Interviewer: The target is acyl carrier protein from Paenibacillus, whose sequence here may be one domain of the whole protein.
Target sequence: MEITVESRMREIFKSYSVVMSEEELDTPLDELWGVDSITHVQILTTIAQEYNFKITDEDFLFSDLTTFNNIVVFVKQKSA
Starting nanobody, numbered sequentially along the chain, as is the target: EVQLVESGGGLVQAGGSLRLSCVASGIDSGLFAYAWYRQPPGNERDWVATIILSKPDYADSVKGRFTVSRDNAKNTLYLQMNSLEPEDTATYYCWDIVNQIWGQGTLVTVSS

In silico complex, binder last:
Amino acid sequence: MEITVESRMREIFKSYSVVMSEEELDTPLDELWGVDSITHVQILTTIAQEYNFKITDEDFLFSDLTTFNNIVVFVKQKSA
Amino acid sequence: EVQLVESGGGLVQAGGSLRLSCVASGIDSGLFAYAWYRQPPGNERDWVATIILSKPDYADSVKGRFTVSRDNAKNTLYLQMNSLEPEDTATYYCWDIVNQIWGQGTLVTVSS
Repeated sequence: MEITVESRMREIFKSYSVVMSEEELDTPLDELWGVDSITHVQILTTIAQEYNFKITDEDFLFSDLTTFNNIVVFVKQKSA
Repeated sequence: EVQLVESGGGLVQAGGSLRLSCVASGIDSGLFAYAWYRQPPGNERDWVATIILSKPDYADSVKGRFTVSRDNAKNTLYLQMNSLEPEDTATYYCWDIVNQIWGQGTLVTVSS
């Protein structure tokens, strides 16, 4: 079994009680399961710690980190 | 190491005002995301306010009375508390959401 970014990120989201269908991967997190701003930041920082990078003010403002798929793209870019 | 130190607590009469400060040290560049919590005597720690970047959010019980702000020049977070009520009596804590670090707390006592 191969561990992908998508698979690992689903496990991180699940630890915050967020479980998504394939149709929900482009749904904004605040619409999905009522994720509030604190939880949103906690998910992002947990991912950043997992992949050994930091999220800056500029990342938060300009990288559109509001959906699972956008966050996956961001993580792959930071890990490249 | 990251440390948060709150100050500005004290005894104030109902209807009064107080400004709390939270000074962060050891912080490197990252997302500015902080919250204020409070713990009334004999009770659980309750959320008061959050500030992420420049966008604040408040618990319903403090909306219109409390204002959170930041001063990047000093790595300082403020909580301006107006129209204080006895129910606001608590130890107030700042919390670094990114690093998951709590301050030591500052006691606010509001007398009637």
Shapes and binding outcomes alike are computed, judged from modelled complexes and how favorable their interfaces look, and none is measured. The first variant is D28Y + I52L + W95Y. What do the old residues touch?

Designer: In the first loop (CDR1), the binder's Asp28 forms a salt bridge with the target's Lys54. In CDR2, Ile52 packs against Ser37, Val41 and Phe60 of the target, and in CDR3, Trp95 lies against Ile38. With all three replaced, predicted affinity falls sharply, and the start remains the best design so far. The model no longer settles on a credible placement, so there are no new contacts to read. Losing the charge that pairs with Lys54 may contribute, but the three changes can't be separated here.

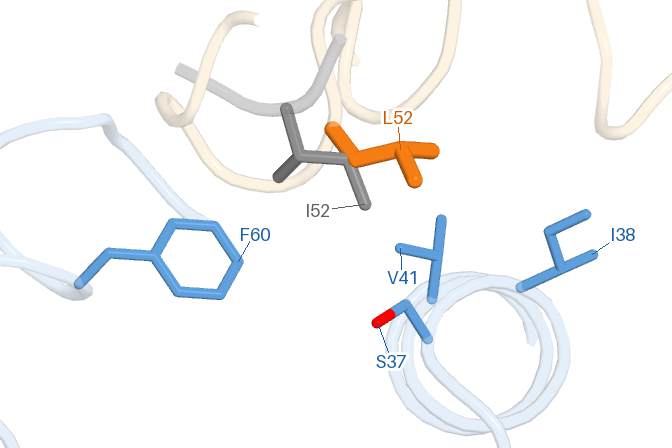
Close-up of I52L beside target residues Ser37, Ile38, Val41 and Phe60, with the old side chain gray, the new one orange and the target blue. Dashes in these pictures mark polar contacts in a single prediction; only those that persist from model to model count as bonds in the text.

Interviewer: Next is a single change, L31I, on that same starting design. What is Leu31 doing?

Designer: It sits in CDR1, packing on the target's Val41 and Phe60, while its backbone hydrogen-bonds with the backbone of Ile55. L31I is predicted to diminish binding, plainly though not drastically, so it is not kept. Ile31 packs only on Ile55, the backbone bond is gone, and Val98 in CDR3 loses its packing on Thr45. The two side chains are equally greasy, so the likely difference is shape: isoleucine branches closer to the backbone and seems to reach the pocket less well.

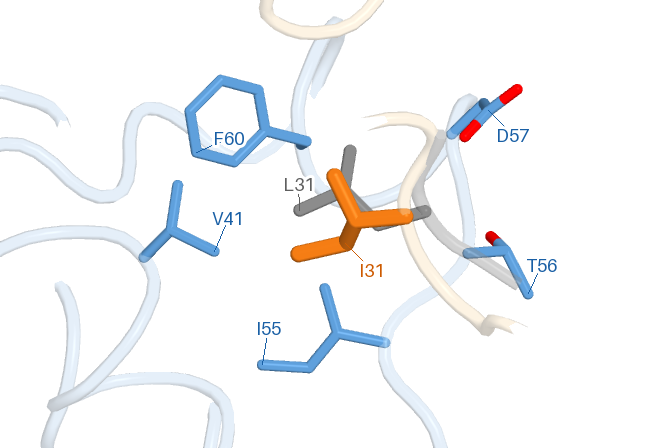
Close-up of L31I beside target residues Val41, Ile55, Thr56, Asp57 and Phe60.

Interviewer: Then S29L + F32I + L53F, again on the start. What do those three positions offer beforehand?

Designer: Ser29 in CDR1 only grazes Lys54. Phe32, also in CDR1, contributes a hydrogen bond from its backbone to the target's Asp57. Leu53 in CDR2 packs on Asp57, Phe60 and Leu61. Predicted affinity drops a long way with this variant, and the start stays in place. No trustworthy docking emerges, so the contacts can't say which change does the harm. The bulkier phenylalanine at 53 may crowd the site, but that is only a guess.

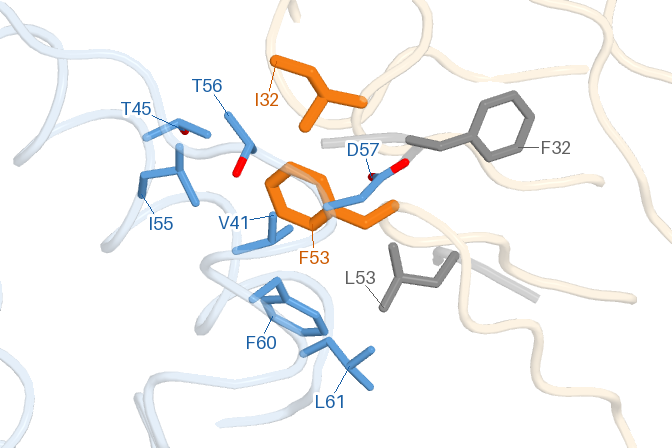
Close-up of L53F and F32I beside target residues Val41, Thr45, Ile55, Thr56, Asp57, Phe60 and Leu61.

Interviewer: What about T50L alone? Threonine is small and partly polar, and leucine is greasier.

Designer: Thr50, in CDR2, makes only passing contact with the target's Ser37 and Ile38. The change leaves predicted affinity about level, so the best design so far is still the start. Leu50 does pack on Ile38, as one greasy side chain on another, but Ala33 in CDR1 gives up its packing on Val41. The gain and the loss may simply cancel.

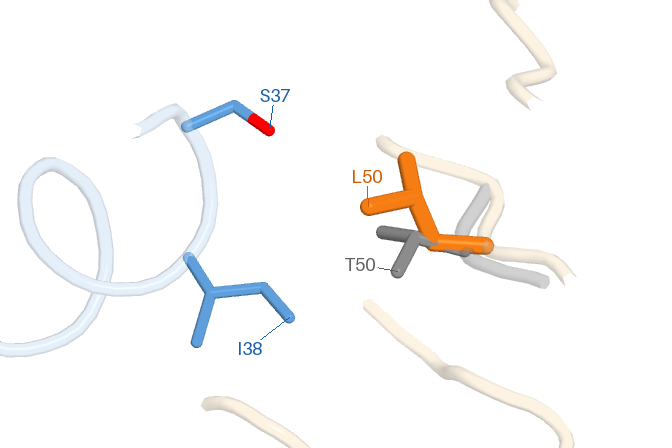
Close-up of T50L beside target residues Ser37 and Ile38.

Interviewer: L53I is next, made on the start. Leu53 packs on Asp57, Phe60 and Leu61. Does its shape matter as it seems to at position 31?

Designer: Apparently not: predicted binding hardly moves, and the variant is not carried forward. Ile53 keeps all three contacts. Nearby, Gly30 gains a backbone-to-backbone hydrogen bond with the target's Asp57, and Leu31 picks up Ile55 and Thr56 but lets go of Val41. The two side chains match in size and greasiness, which probably explains the even result.

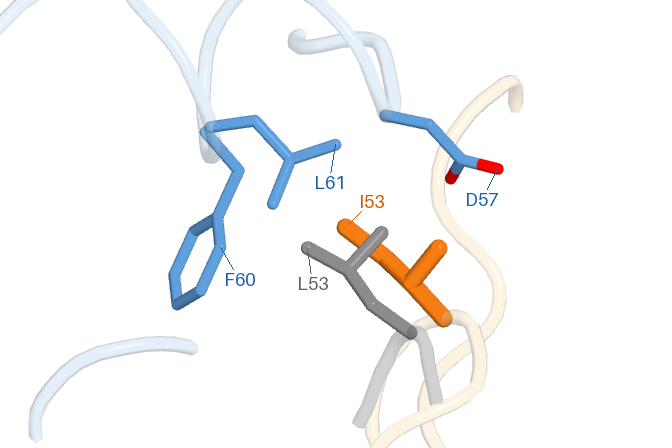
Close-up of L53I beside target residues Asp57, Phe60 and Leu61.

Interviewer: Now a larger set on the start, L31F + A33L + L53F. All three are greasy already, and all three grow.

Designer: Beforehand, Leu31 covers Val41 and Phe60 and holds Ile55 through its backbone, Ala33 packs on Val41, and Leu53 rests on Asp57, Phe60 and Leu61. The combined variant is predicted to diminish binding severely, and it is set aside. The model finds no reliable way to seat it. Added bulk at three neighboring points may be more than the surface can accommodate, though no single change can be blamed.

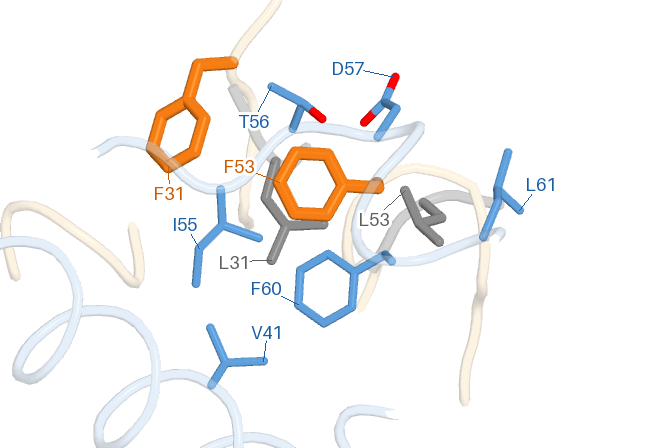
Close-up of L53F and L31F beside target residues Val41, Ile55, Thr56, Asp57, Phe60 and Leu61.

Interviewer: Back to one position, L31E on the start. Lys54 is close by, so could a negative charge help where Leu31 packs on Val41 and Phe60?

Designer: The prediction says no. Affinity is expected to fall, by a plain margin, and the start stands. Glu31 only brushes Lys54 and Ile55, without a salt bridge, and the packing on Val41 and Phe60 disappears along with the backbone bond to Ile55. Phe32 shifts too, packing on Ile55 but losing its backbone bond to the target's Asp57. A charged side chain is likely a poor substitute for a greasy one against valine and phenylalanine.

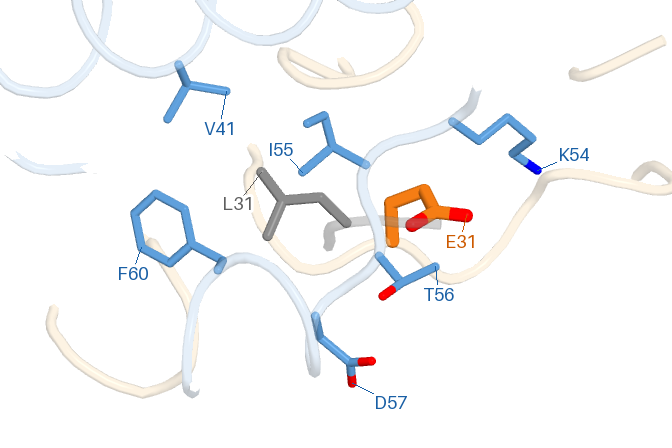
Close-up of L31E beside target residues Val41, Lys54, Ile55, Thr56, Asp57 and Phe60.

Interviewer: The next variant is L31I + T50N + I97T, also on the start. What does Ile97 contribute?

Designer: Ile97 is in CDR3 and packs on the target's Ile38 and Val41. Leu31 covers Val41 and Phe60 and bonds to Ile55 through its backbone, while Thr50 just skims Ser37 and Ile38. Predicted affinity falls heavily, so nothing is adopted. The complex can't be placed with confidence. L31I alone costs less than this, so the other two changes, or the combination, presumably add to the damage. Threonine's greater polarity near Ile38 and Val41 is one plausible cause.

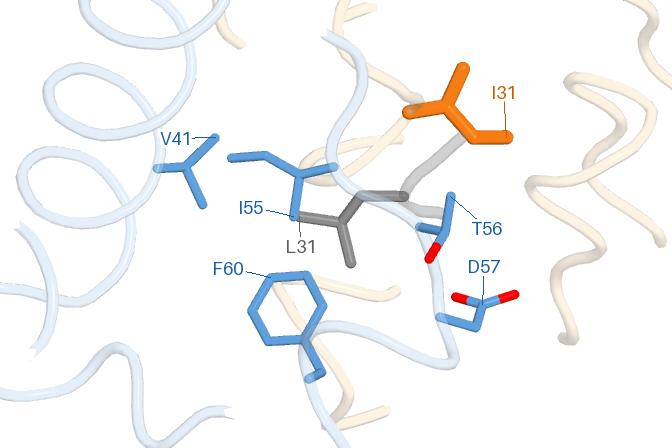
Close-up of L31I beside target residues Val41, Ile55, Thr56, Asp57 and Phe60.

Interviewer: And F32W + A33G + I97V, still on the start?

Designer: Phe32 supplies the backbone hydrogen bond to the target's Asp57, Ala33 packs on Val41, and Ile97 packs on Ile38 and Val41. Together these changes are predicted to diminish binding by a large amount, and the start is retained. Again no dependable arrangement comes out of the model. Valine and glycine both offer less greasy surface than the residues they replace, which may weaken the grip on the helix, but the three effects remain tangled.

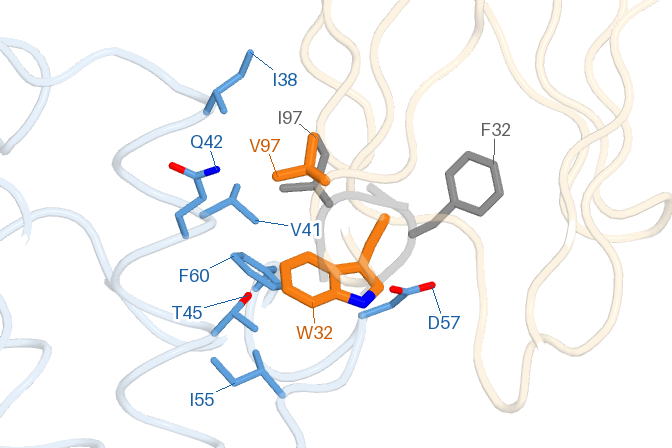
Close-up of F32W and I97V beside target residues Ile38, Val41, Gln42, Thr45, Ile55, Asp57 and Phe60.

Interviewer: F32V isolates position 32, on the start. If Phe32 works through its backbone, does the side chain matter at all?

Designer: It seems to, since predicted affinity falls plainly and the variant is dropped. Yet Val32 keeps the backbone hydrogen bond to the target's Asp57 and even packs on that residue. The listed contacts therefore don't explain the loss.

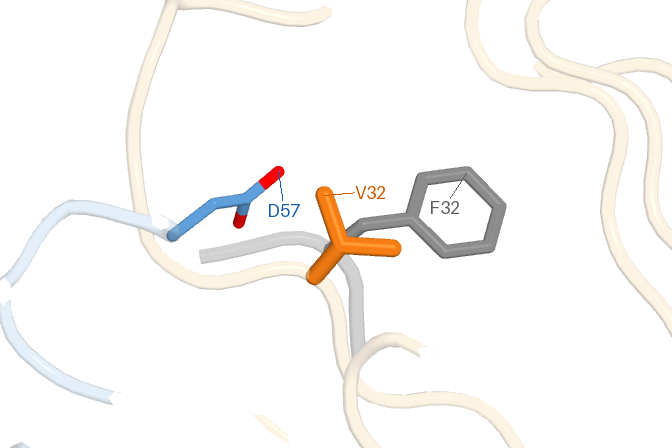
Close-up of F32V beside target residue Asp57.

Interviewer: Next, D28T + P56K + I97E on the start. Two of those positions touch the target, correct?

Designer: Yes. Asp28 has its salt bridge with Lys54 and Ile97 packs on Ile38 and Val41, whereas Pro56 in CDR2 has no steady contact. The variant is predicted to bind less well, a clear step down, and the start is kept. The binder also settles in a different pose. There, Thr28 just grazes Gln49, Phe53 and Lys54, Glu97 has only slight contact with Ile38, and Lys56 still finds nothing steady. Putting a charge where Ile97 met greasy residues may be part of the problem, but the changes came together.

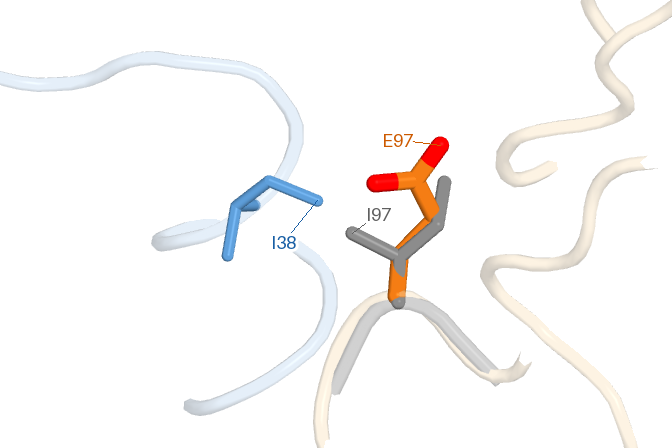
Close-up of I97E beside target residue Ile38, with the old binder laid onto the new pose.

Interviewer: G30Y + I52K + I97V is another triple on the start. What is at stake?

Designer: Gly30 in CDR1 lightly touches Ile55, Thr56 and Asp57 of the target. Ile52 packs on Ser37, Val41 and Phe60, and Ile97 on Ile38 and Val41. Predicted affinity collapses, leaving the start as the best design so far, and the model offers no believable pose. A lysine in place of Ile52 would set a positive charge against valine and phenylalanine, a likely mismatch, though the other two changes could also contribute.

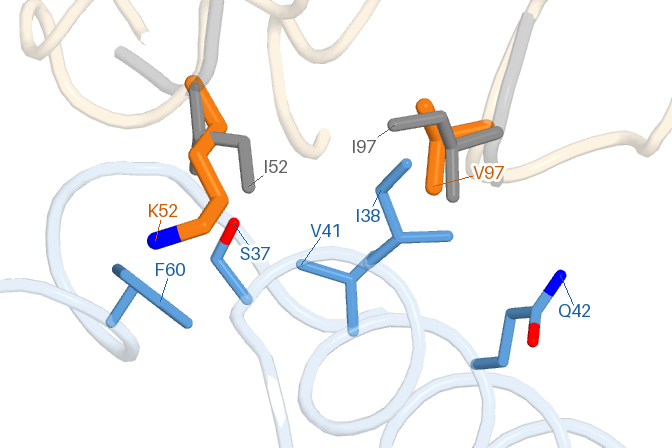
Close-up of I52K and I97V beside target residues Ser37, Ile38, Val41, Gln42 and Phe60, with the variant laid onto the earlier design's pose.

Interviewer: W95Y appeared in the first variant. Here it is alone on the start, where Trp95 packs on Ile38.

Designer: Alone, it is predicted to boost binding by a plain margin, and it becomes the best design so far. Tyr95 hydrogen-bonds to the target's Gln42. Ile97 now packs on Gln42 and bonds to it through its backbone, and Gln100 in CDR3 packs there as well. Ala33 loses Val41. Tyrosine is still aromatic but carries a polar hydroxyl, which probably suits a polar glutamine better than tryptophan does.

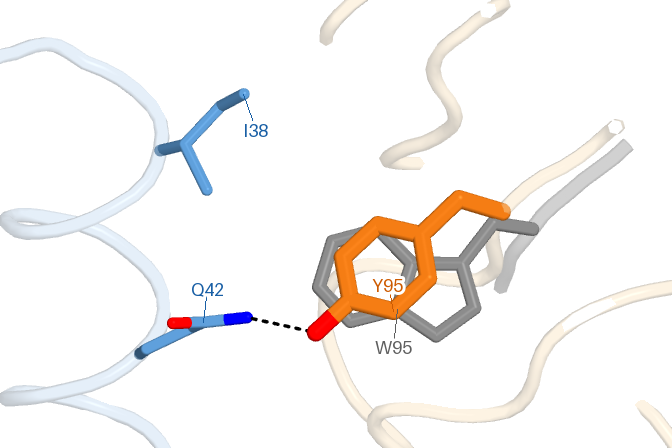
Close-up of W95Y beside target residues Ile38 and Gln42.

Interviewer: So Tyr95 stays. On that design comes F32L + L53S + I97M. What do the old residues hold?

Designer: Phe32 has its backbone bond to the target's Asp57, Leu53 packs on Asp57, Phe60 and Leu61, and Ile97 packs on Ile38, Val41 and Gln42 with a backbone bond to Gln42. The triple sends predicted affinity sharply down, and the W95Y design holds its place. Leu32 preserves its backbone bond, Ser53 touches only Leu61, and Met97 keeps Ile38 and Val41 but loses Gln42 entirely. The lost hold on Gln42 may matter, but the changes can't be ranked.

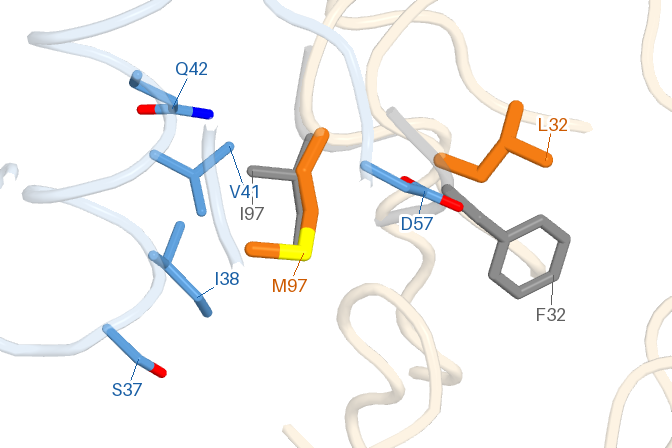
Close-up of I97M and F32L beside target residues Ser37, Ile38, Val41, Gln42 and Asp57.

Interviewer: I97N tests position 97 by itself, on the W95Y design. Asparagine could like Gln42, but Ile97 also packs on Ile38 and Val41.

Designer: The change is predicted to diminish binding greatly, so Ile97 remains. No convincing pose survives, and this time a single change is responsible. Asparagine is polar, and it probably can't replace isoleucine against Ile38 and Val41, whatever it might offer Gln42.

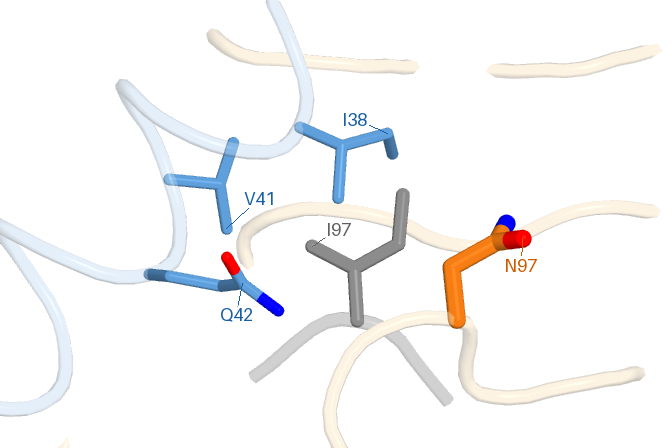
Close-up of I97N beside target residues Ile38, Val41 and Gln42.

Interviewer: I52L also gets its own test on the W95Y design. Ile52 packs on Ser37, Val41 and Phe60. Is leucine close enough?

Designer: Not according to the model: predicted affinity falls by a large amount, and Ile52 is retained. Leu52 still packs on Val41 and Phe60 but loses Ser37, and Leu31 lets go of Val41. Greasiness is nearly unchanged, so the inference is that side-chain shape matters here. This also casts light on the first variant. W95Y helps alone and I52L is costly on top of it, so I52L is a likely contributor to that earlier loss.

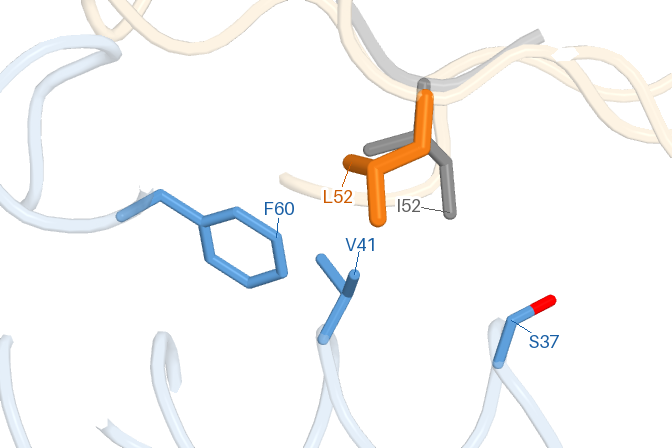
Close-up of I52L beside target residues Ser37, Val41 and Phe60.

Interviewer: L53A is next, on the W95Y design. It trims a leucine that packs on Asp57, Phe60 and Leu61 down to a stub.

Designer: Even so, predicted affinity rises, plainly, and W95Y + L53A becomes the best design so far. Ala53 keeps Asp57 and Leu61 but gives up Phe60. Around it, Lys55 in CDR2 packs on Leu61, Arg70 in the framework forms a salt bridge with the target's Asp57, and Leu31 trades Val41 for Thr56. The smaller side chain may leave room for these neighbors to come in.

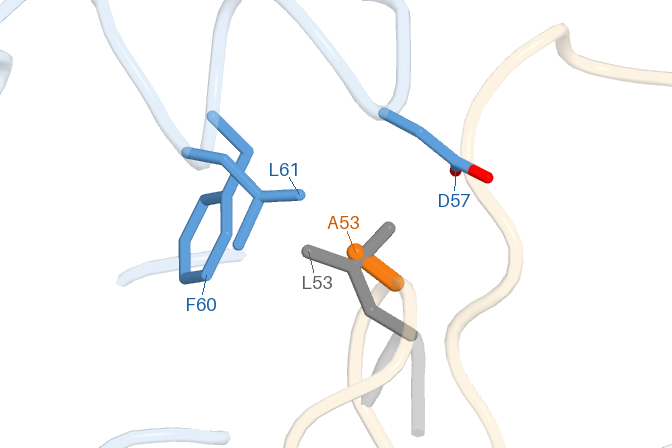
Close-up of L53A beside target residues Asp57, Phe60 and Leu61.

Interviewer: On that design comes G30D + K55I + D57E, the last of these being the binder's own Asp57. What do they touch?

Designer: Gly30 shares a backbone-to-backbone hydrogen bond with the target's Asp57, Lys55 packs on Leu61, and the binder's Asp57, in CDR2, has no steady contact. The trio is predicted to boost binding by a clear margin, and all three are carried forward. Asp30 keeps the backbone bond and packs on Lys54 and Thr56, Ile55 still packs on Leu61, and Glu57 gains a hydrogen bond to Ser37. An acid near Lys54 and a greasy residue on Leu61 both make chemical sense, but the credit can't be divided.

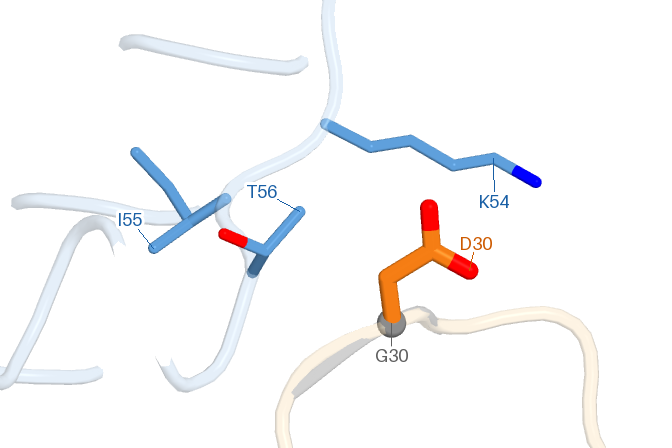
Close-up of G30D beside target residues Lys54, Ile55 and Thr56.

Interviewer: With those in place, S54R puts a long, positively charged side chain in CDR2, where Ser54 just touches Leu61. Does it find a partner?

Designer: Not a firm one. Predicted affinity is essentially unchanged, and Ser54 stays. Arg54 only skims Glu58, Leu61 and Phe62. The opposite charge of Glu58 is nearby, but no salt bridge forms in the model, which may be why nothing is gained.

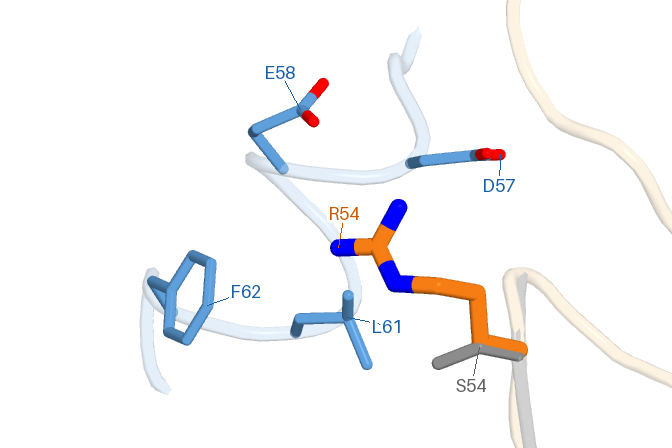
Close-up of S54R beside target residues Asp57, Glu58, Leu61 and Phe62.

Interviewer: Where does that leave the design?

Designer: The overall best is the start plus G30D + L53A + K55I + D57E + W95Y, and its predicted affinity is far above the start's.
Best design: EVQLVESGGGLVQAGGSLRLSCVASGIDSDLFAYAWYRQPPGNERDWVATIIASIPEYADSVKGRFTVSRDNAKNTLYLQMNSLEPEDTATYYCYDIVNQIWGQGTLVTVSS

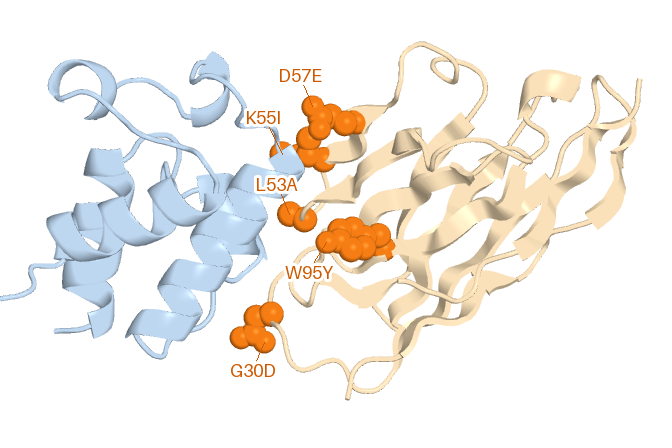
The whole complex, target pale blue and binder pale orange, with the side chains that differ from the start as orange spheres.

Interviewer: What, then, does this target want from a binder?

Designer: The predictions favor a greasy core. Ile52 on Ser37, Val41 and Phe60 tolerates little, since even leucine costs a lot. Ile97, on Ile38, Val41 and Gln42, also looks best left alone: asparagine fails by itself, and every other replacement arrives in a losing combination. Position 31 favors leucine, with isoleucine and glutamate both worse. Phe32 is worth keeping too, though its contacts don't show why.

Around that core, the predictions favor tyrosine at 95, where it can hydrogen-bond to Gln42, and a small residue at 53. Isoleucine there is merely neutral, and phenylalanine appears only in failed combinations. An acid at 30 near Lys54, isoleucine at 55 on Leu61 and glutamate at 57 near Ser37 are favored as a set, their separate worth unknown. Positions 50 and 54 seem to offer little, judging by T50L and S54R.

What to avoid, on this evidence, is polar or charged side chains facing Ile38, Val41 and Phe60, and the assumption that more contact means stronger binding. L53A gives up a contact and is still predicted to bind better.